# Designing a minibinder for a chemoreceptor zinc-binding domain

Our target was a chemoreceptor zinc-binding domain-containing protein from Burkholderiales.

Target sequence: MGFFSRFFGTGDRADKKRPAQPDADAGAEEMGLDSRLAAQILAEIDIDTAIAAHENWKLRLLNYLDGKSDEDLRPEVICEDGRCDLGKWLHGPGRERLGKYPAFTVLVAQHKYFHVQASTVVAQAQSGNEAEARRVLNGSYRLASNQVVLMLKALKKGLGVR

Starting binder sequence: ETVREFALRNMERFKEYFEILLESGVFTPEEILEILREKFRRIEEYGIPIFGAEEIYREARDELLREIEEYIERNR

The predicted pose of the binder on its target:
């Protein structure tokens, strides 16, 4: 029973409604995490900064759609999830430390989906489809963003950061 | 929450990081100082300092780094 099995629940409960949150005050032994592993991860990435950076994408996209931005946003660059600091960690050190856990694979996939959705907003705007761009921003983009943020918060909690 | 309170609370999490990294036994205090400096460098690159509170944020950052440097000197 590793960190990620608590984070997502185990397969024996897959058919039922699964609350996403672990017990808030569960002991460290119950978590099964090595404090040295947690320290190495915290040294490699600032999870709060990653959350803030991904939350900031909504403002960047809104300003772009509203004509208030001078950014040269390129969908072909935005969809590349490995360019941001979180993405670099997920495809590098994060995979080495946590890559065998199914929950880590889900996080990588959700992060990629987030970047694809952000890319779609920009591509639609550049094609003259502003209504569709705003629909994506308020729909699938918003859902992807919320999911990535939720999973990063759960990762932070599982590492023992208060 | 005022932007001042947010900036100071954000800095409080870096005090927590220092304590966790130190207690783990993985890193020396000097190594942790460099880890935090790199994290702060990345924050400046992202442009995430609180809009309208950049000076307050930077002052709190510099004070934290000074406190850590003093800790290192006391325990050298």

Every structure and every effect on binding here was predicted by computer, and none was measured.

## The binder's two facing helices and their connecting loop

The first variant made two changes to the binder, Phe27 to Met and Tyr46 to Met. Phe27, in a loop, lay against the target's Ala39, Gln40 and Ala43, while Tyr46, on helix 2, touched and hydrogen-bonded to the target's Asp85. Together, the changes greatly weakened predicted binding, and no reliable complex emerged. Two aromatic rings and a hydroxyl had gone at once, so we could not say which loss mattered. The starting design remained the incumbent, our best so far.

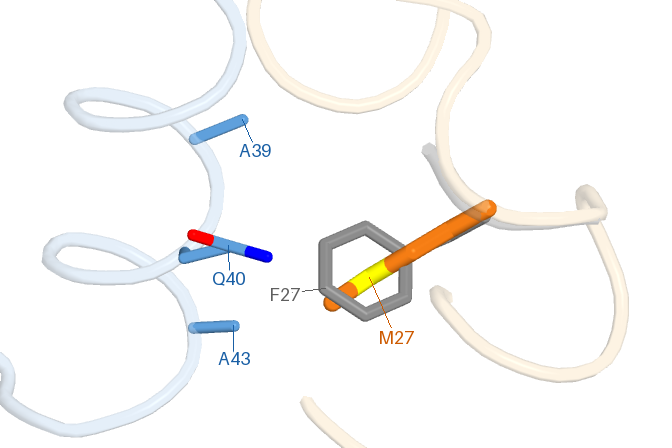
Phe27 to Met, overlaid on the earlier pose by Ala39, Gln40 and Ala43, with the old side chain gray, the new one orange and target residues blue. These views use one predicted model apiece and draw its polar contacts as dashes; the text goes by what most predictions agree on, which may be fewer bonds.

Next came Arg13 to His with Ile35 to Tyr. Arg13, on helix 1, formed salt bridges with the target's Asp46 and Asp48, and Ile35, on helix 2, rested on the target's Ala43. Predicted binding was far worse than the incumbent's, with no trustworthy placement. Histidine is shorter than arginine and mostly neutral, and tyrosine is bulkier than isoleucine, so either could have been responsible.

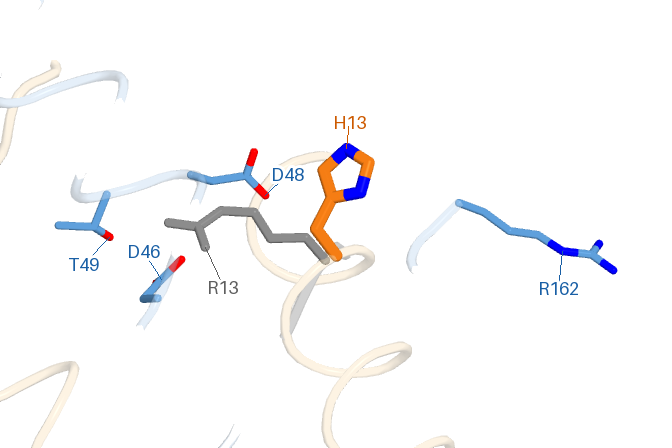
Arg13 to His, overlaid on the earlier pose near the target's Asp46, Asp48, Thr49 and Arg162.

Then we had Tyr17 to Lys, on helix 1. The tyrosine hydrogen-bonded to those same target aspartates and leaned on Asp46 and Val161. With lysine in place, the binder was predicted to underperform the incumbent, and its position became uncertain. A positive charge looks attractive beside acids, but it probably could not replace a ring that both packed and held a hydroxyl in position.

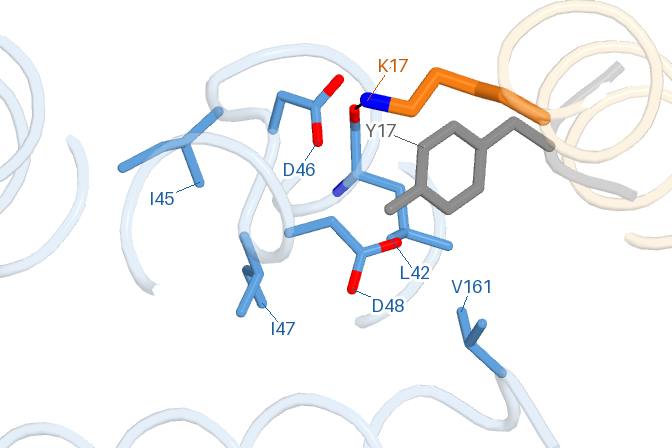
Tyr17 to Lys beside the target's Leu42, Asp46, Asp48 and Val161.

One turn along the helix, the change was Leu21 to Ile, at a residue that touched the target's Ala39. What this did, basically, was reduce predicted binding. The model found no dependable arrangement. Both side chains are equally large and greasy, but isoleucine branches closer to the backbone, which suggests that shape mattered here.

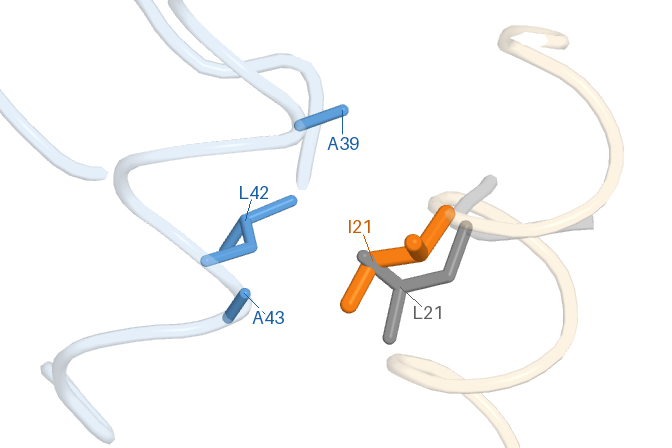
Leu21 to Ile next to the target's Ala39, Leu42 and Ala43.

Arg13 to Glu reversed the charge of the binder residue that paired with the target's Asp46 and Asp48. The computed interface was far poorer than the incumbent's, and the docking was unresolved. Glutamate gave up arginine's salt bridges and, presumably, was repelled by the aspartates as well.

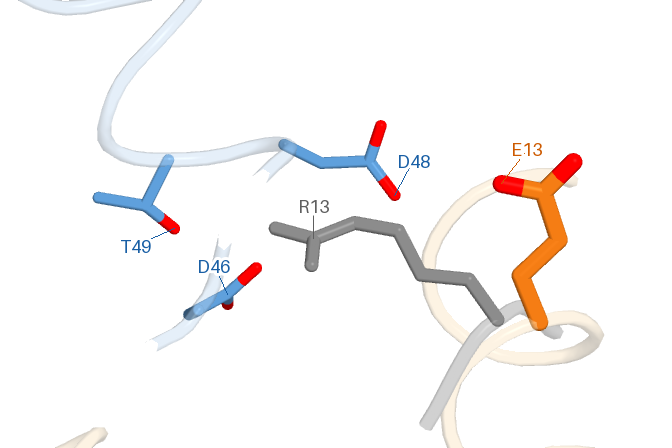
Arg13 to Glu, overlaid on the earlier pose facing the target's Asp46, Asp48 and Thr49.

The following variant combined Leu21 to Phe with Ile35 to Arg. The old residues sat on the target's Ala39 and Ala43, respectively. This pair sharply weakened predicted binding and yielded no credible complex. A larger ring might have crowded one alanine, or a charge might have sat badly against the other, but the two effects could not be separated.

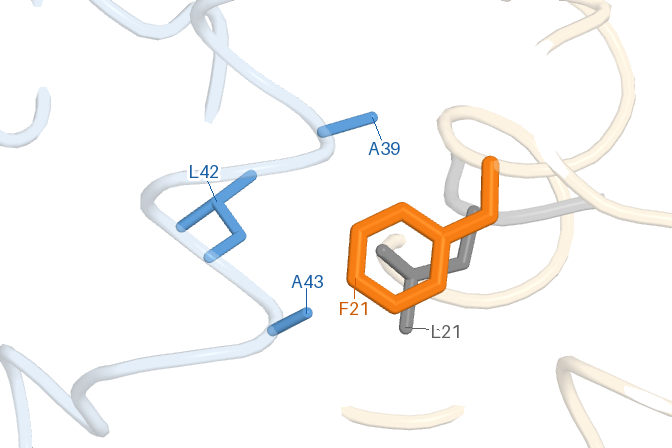
Leu21 to Phe near the target's Ala39, Leu42 and Ala43.

Ile20 to Asn altered a helix 1 residue that nestled against the target's Leu42 and Val161. Binding afterward was predicted to be much worse than the incumbent's, and the binder could not be placed with confidence. Those target side chains offer no hydrogen-bonding partners, so a polar amide was probably a poor substitute for hydrocarbon.

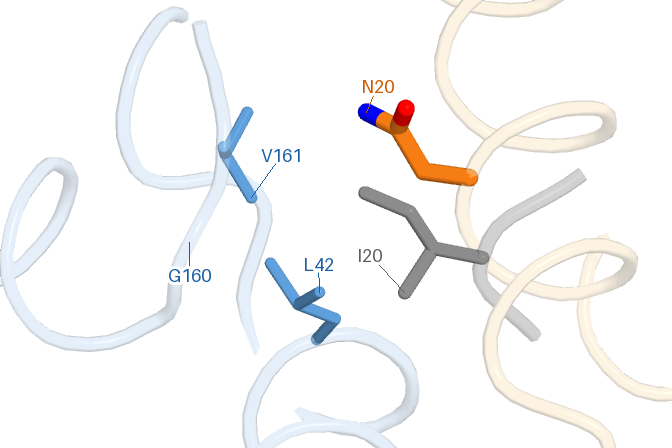
Ile20 to Asn beside the target's Leu42, Gly160 and Val161.

## The rim of the interface

Out in a loop of the binder, Ile48 to Leu changed a residue that only grazed the target's Thr49. With leucine in place, the binder was predicted to outperform the incumbent, and this variant took over. Leu48 brushed the target's Ala52 instead, while the binder's Tyr46 stopped packing against Asp85. Such faint contacts did not explain the gain.

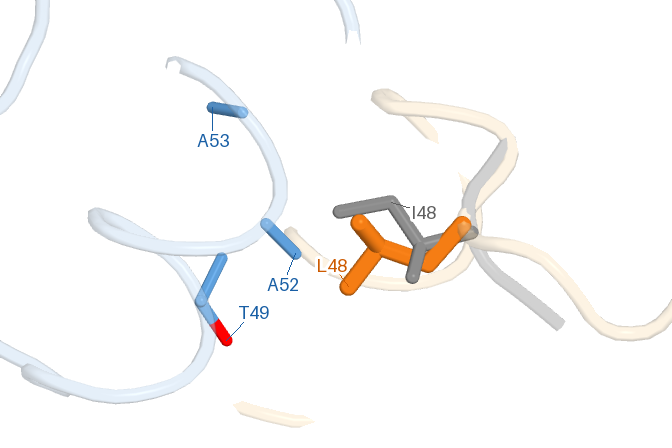
Ile48 to Leu, with the old binder overlaid on the new pose near the target's Thr49, Ala52 and Ala53.

On that background came Val3 to Glu, at the start of helix 1, where valine had no lasting contact with the target. What this did, basically, was leave predicted binding about where it was. Glutamate made no lasting contact either, which probably explains the tolerance. Elsewhere, the binder's Glu16 gained a salt bridge to the target's Arg162, and the binder's Ile68 left the target's Phe4. The change was not kept.

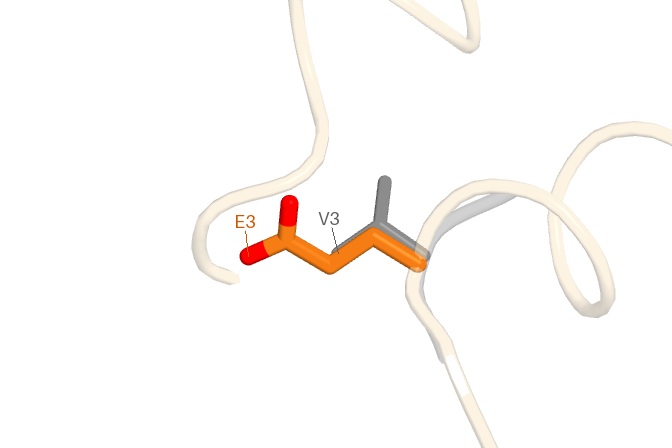
Val3 to Glu, with the old binder overlaid on the new pose and no target residue close enough to draw.

## The polar contacts and the loop at Phe27

Lys39 to Leu took us to the binder's helix 2, where the lysine hydrogen-bonded to the target's backbone at Leu42 and Ile45. The modelled interface was far worse than the incumbent's, with no convincing pose. Backbone carbonyls near the end of a helix are natural partners for a lysine's amino group. Leucine has no donor in its side chain, and that was the likely trouble.

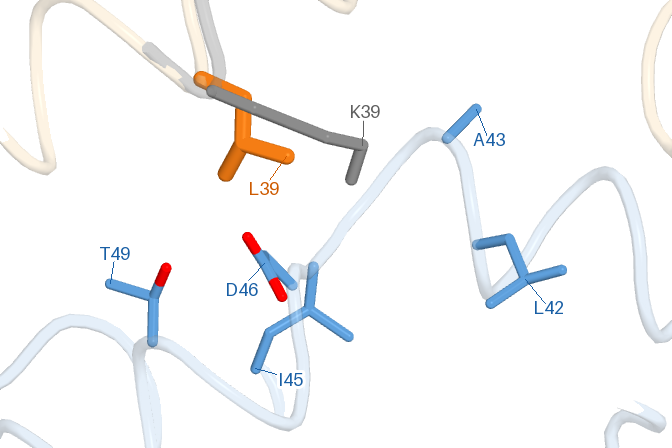
Lys39 to Leu, overlaid on the earlier pose near the target's Leu42, Ala43, Ile45 and Asp46.

Arg13 to Lys kept a positive charge on the residue that bridged the target's Asp46 and Asp48. It severely weakened predicted binding, leaving the arrangement of the two proteins in doubt. So charge alone was apparently not enough. Arginine reaches farther and spreads several hydrogen-bond donors across a flat group, which may let it hold both aspartates in a way that lysine, histidine and glutamate could not.

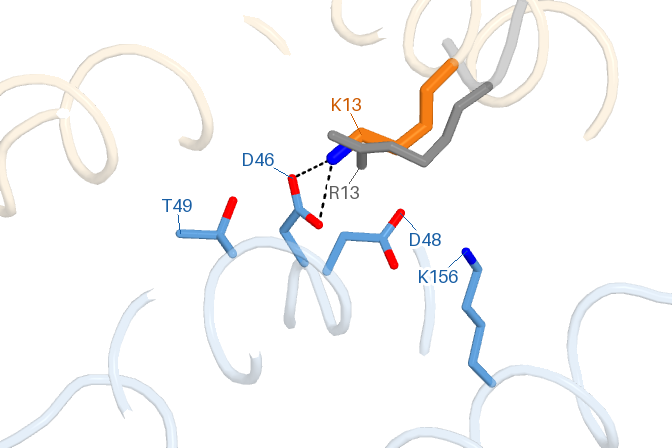
Arg13 to Lys near the target's Asp46, Asp48, Thr49 and Lys156.

Phe27 to Met then appeared on its own. In this incumbent, the ring covered the target's Ala39 and Ala43. Predicted binding was far below the incumbent's, and again no reliable complex formed. This change was therefore damaging without any change at Tyr46. Methionine is hydrophobic too, but its flexible chain probably could not reproduce a broad, flat face over those small alanines.

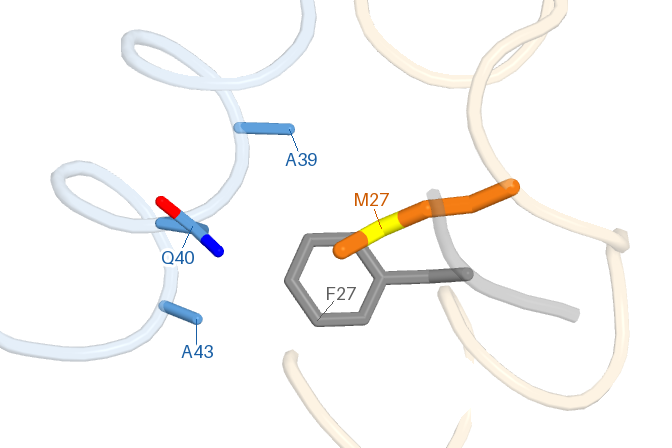
Phe27 to Met against the target's Ala39, Gln40 and Ala43.

Phe27 to Lys put a different side chain over the same target alanines. With lysine there, the binder was predicted to underperform the incumbent by a wide margin, and it had no well-defined position. As with methionine, the likely cost was the missing ring, perhaps compounded by a charge on a nonpolar surface.

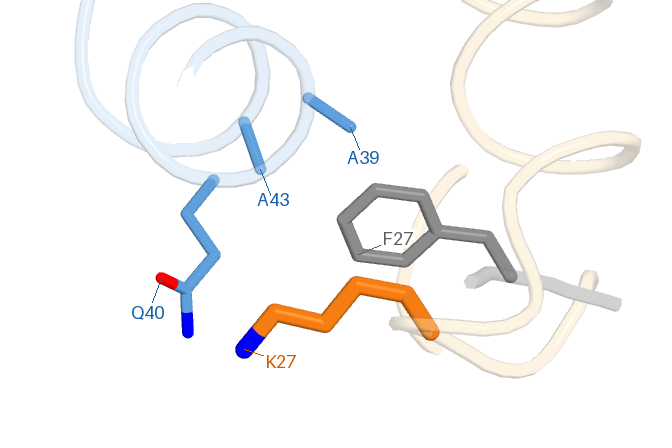
Phe27 to Lys against the target's Ala39, Gln40 and Ala43.

## The early turns of helix 1

Asn10 to Thr changed a binder residue that had no regular contact with the target. What this did, basically, was boost predicted binding, and the variant, still carrying Leu48, became the incumbent. Thr10 did not engage the target either. However, the binder's Ile43 now met the target's Thr49, while the binder's Glu67 and Ile68 came away from the target's Phe4. Any benefit was presumably indirect, perhaps through how the helices sat together.

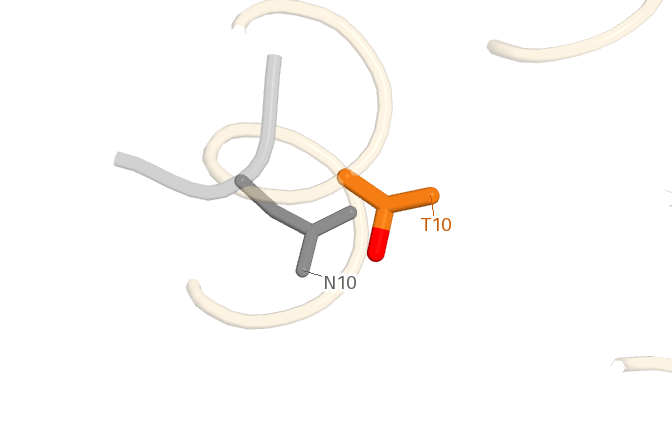
Asn10 to Thr, with no target residue close enough to draw.

Nearby, Met11 to Pro came together with Lys15 to Arg. Neither original residue held a steady contact with the target. The computed interface was far better than the incumbent's, and both changes were carried forward. The new residues also stayed clear of the target, but the binder's Phe6 now packed against the target's Asp48, Thr49 and Ala52. Meanwhile, the binder's Ile43 lost the target's Thr49, and the binder's Tyr46 lost the target's Ala53. Proline often bends a helix, which might have brought Phe6 in, but neither change was tried alone, so neither could take the credit.

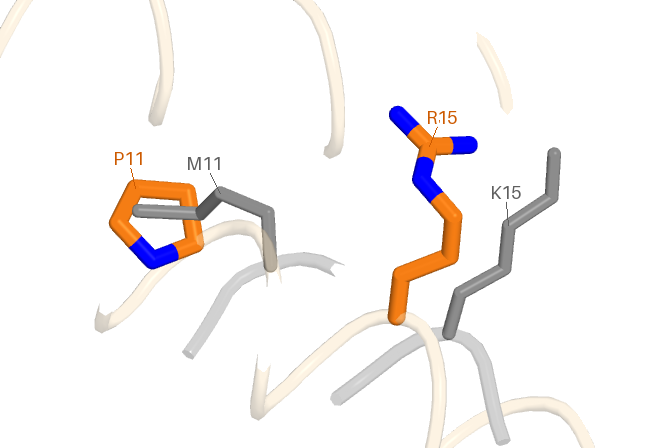
Met11 to Pro and Lys15 to Arg, with no target residue close enough to draw.

## From the far end of helix 1 into the loop

Leu21 to Lys altered a residue that by now touched the target's Leu42 as well as Ala39. The change drastically weakened predicted binding, and the model could not settle on a complex. Burying a charge there was probably costly. Taken with the isoleucine result, this suggested that the site needed both leucine's nonpolar character and its shape.

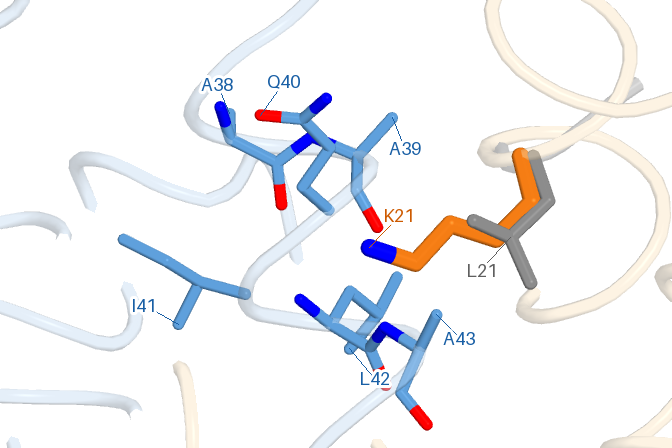
Leu21 to Lys, overlaid on the earlier pose near the target's Ala39, Leu42 and Ala43.

Then came Tyr17 to Arg. In the incumbent, the tyrosine lay against the target's Leu42 and Val161 and hydrogen-bonded to Asp46 and Asp48, including the backbone of Asp48. Predicted binding was much worse than the incumbent's. Arg17 did form a salt bridge with Asp48 and still touched Val161, and the binder's Tyr46 regained the target's Ala53. But binder positions 17, 20 and 21 all lost the target's Leu42, and the binder's Glu16 lost Val161. As with lysine, a charge seemed unable to replace the ring, which apparently helped hold the hydrophobic cluster together.

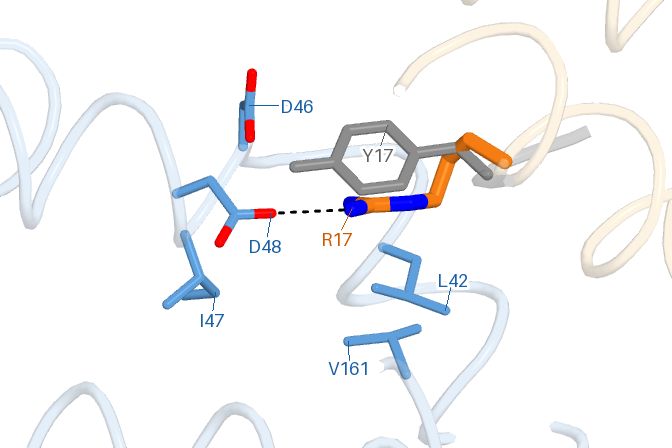
Tyr17 to Arg beside the target's Leu42, Asp46, Asp48 and Val161.

Ser24 to Asn enlarged a residue at the end of helix 1 that just skimmed the target's Ser35 and Ala39. With asparagine in place, the binder was predicted to underperform the incumbent. Asn24 actually packed against Ala39, so added contact was no guarantee of improvement. A larger polar group may have suited that nonpolar spot poorly, though the contacts did not establish why.

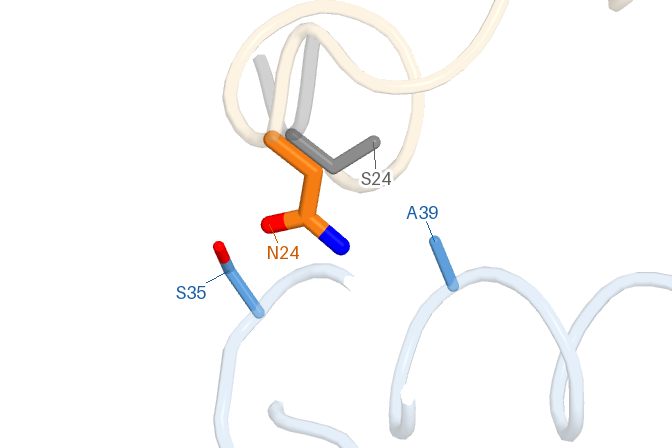
Ser24 to Asn next to the target's Ser35 and Ala39.

Phe27 to Thr put a small, branched residue where the ring lay across the target's Ala39, Gln40 and Ala43. What this did, basically, was reduce predicted binding a great deal. Thr27 had no consistent contact, and the binder shifted. Its Leu21 moved onto the target's Ala43, and its Ile43 and Tyr46 onto the target's Thr49. Its Arg13 lost a hydrogen bond to Thr49, and its Glu16 lost hold of the target's Arg162. Like the methionine and lysine results, this suggested that the ring helped seat the whole binder.

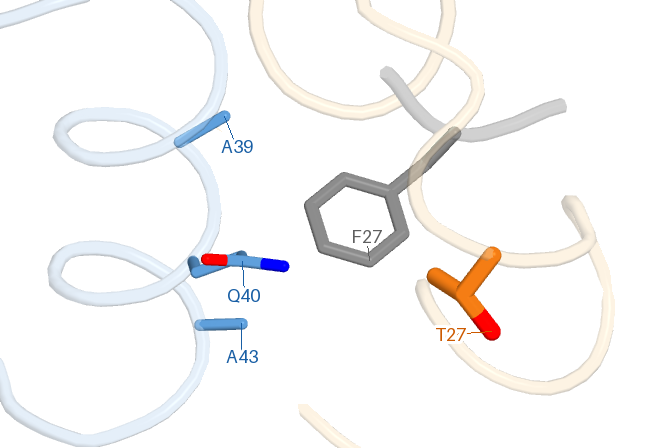
Phe27 to Thr near the target's Ala39, Gln40 and Ala43.

## What this target wants

The best design overall carried Asn10 to Thr, Met11 to Pro, Lys15 to Arg and Ile48 to Leu. It was predicted to bind far better than the starting design, with a confidently modelled interface.

Final binder sequence: ETVREFALRTPERFREYFEILLESGVFTPEEILEILREKFRRIEEYGLPIFGAEEIYREARDELLREIEEYIERNR

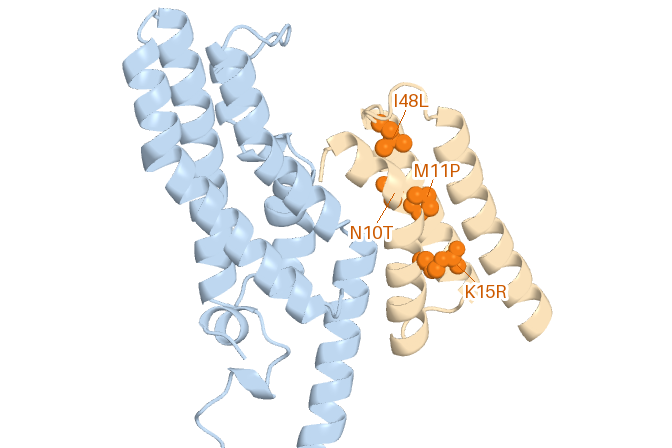
The whole final complex, with the target pale blue, the binder pale orange and side chains that differ from the start as orange spheres.

On the nonpolar side of the site, the predictions favored keeping the binder's Phe27 ring over the target's Ala39, Gln40 and Ala43. They favored Leu21 against the target's Ala39 and Leu42, and a hydrophobic Ile20 against the target's Leu42 and Val161.

On the polar side, they favored arginine specifically at binder position 13, facing the target's Asp46 and Asp48. Tyrosine at 17 served both sides, hydrogen-bonding to those acids while packing into the hydrophobic cluster. Position 39 appeared to need a donor such as lysine for the target's backbone at Leu42, Ala43 and Ile45.

The binder's Val3, Phe6, Phe14, Glu16, Val26, Ile35 and Tyr46 completed the modelled interface, although their preferences were little explored or never isolated.

The predictions argued against polar or charged residues in the hydrophobic cluster, against enlarging Ser24 to asparagine, and against trading a ring for a salt bridge. Even conservative swaps in the center were costly. They favored preserving that center and varying the positions around it, since every retained change lay at a residue that touched the target faintly or not at all.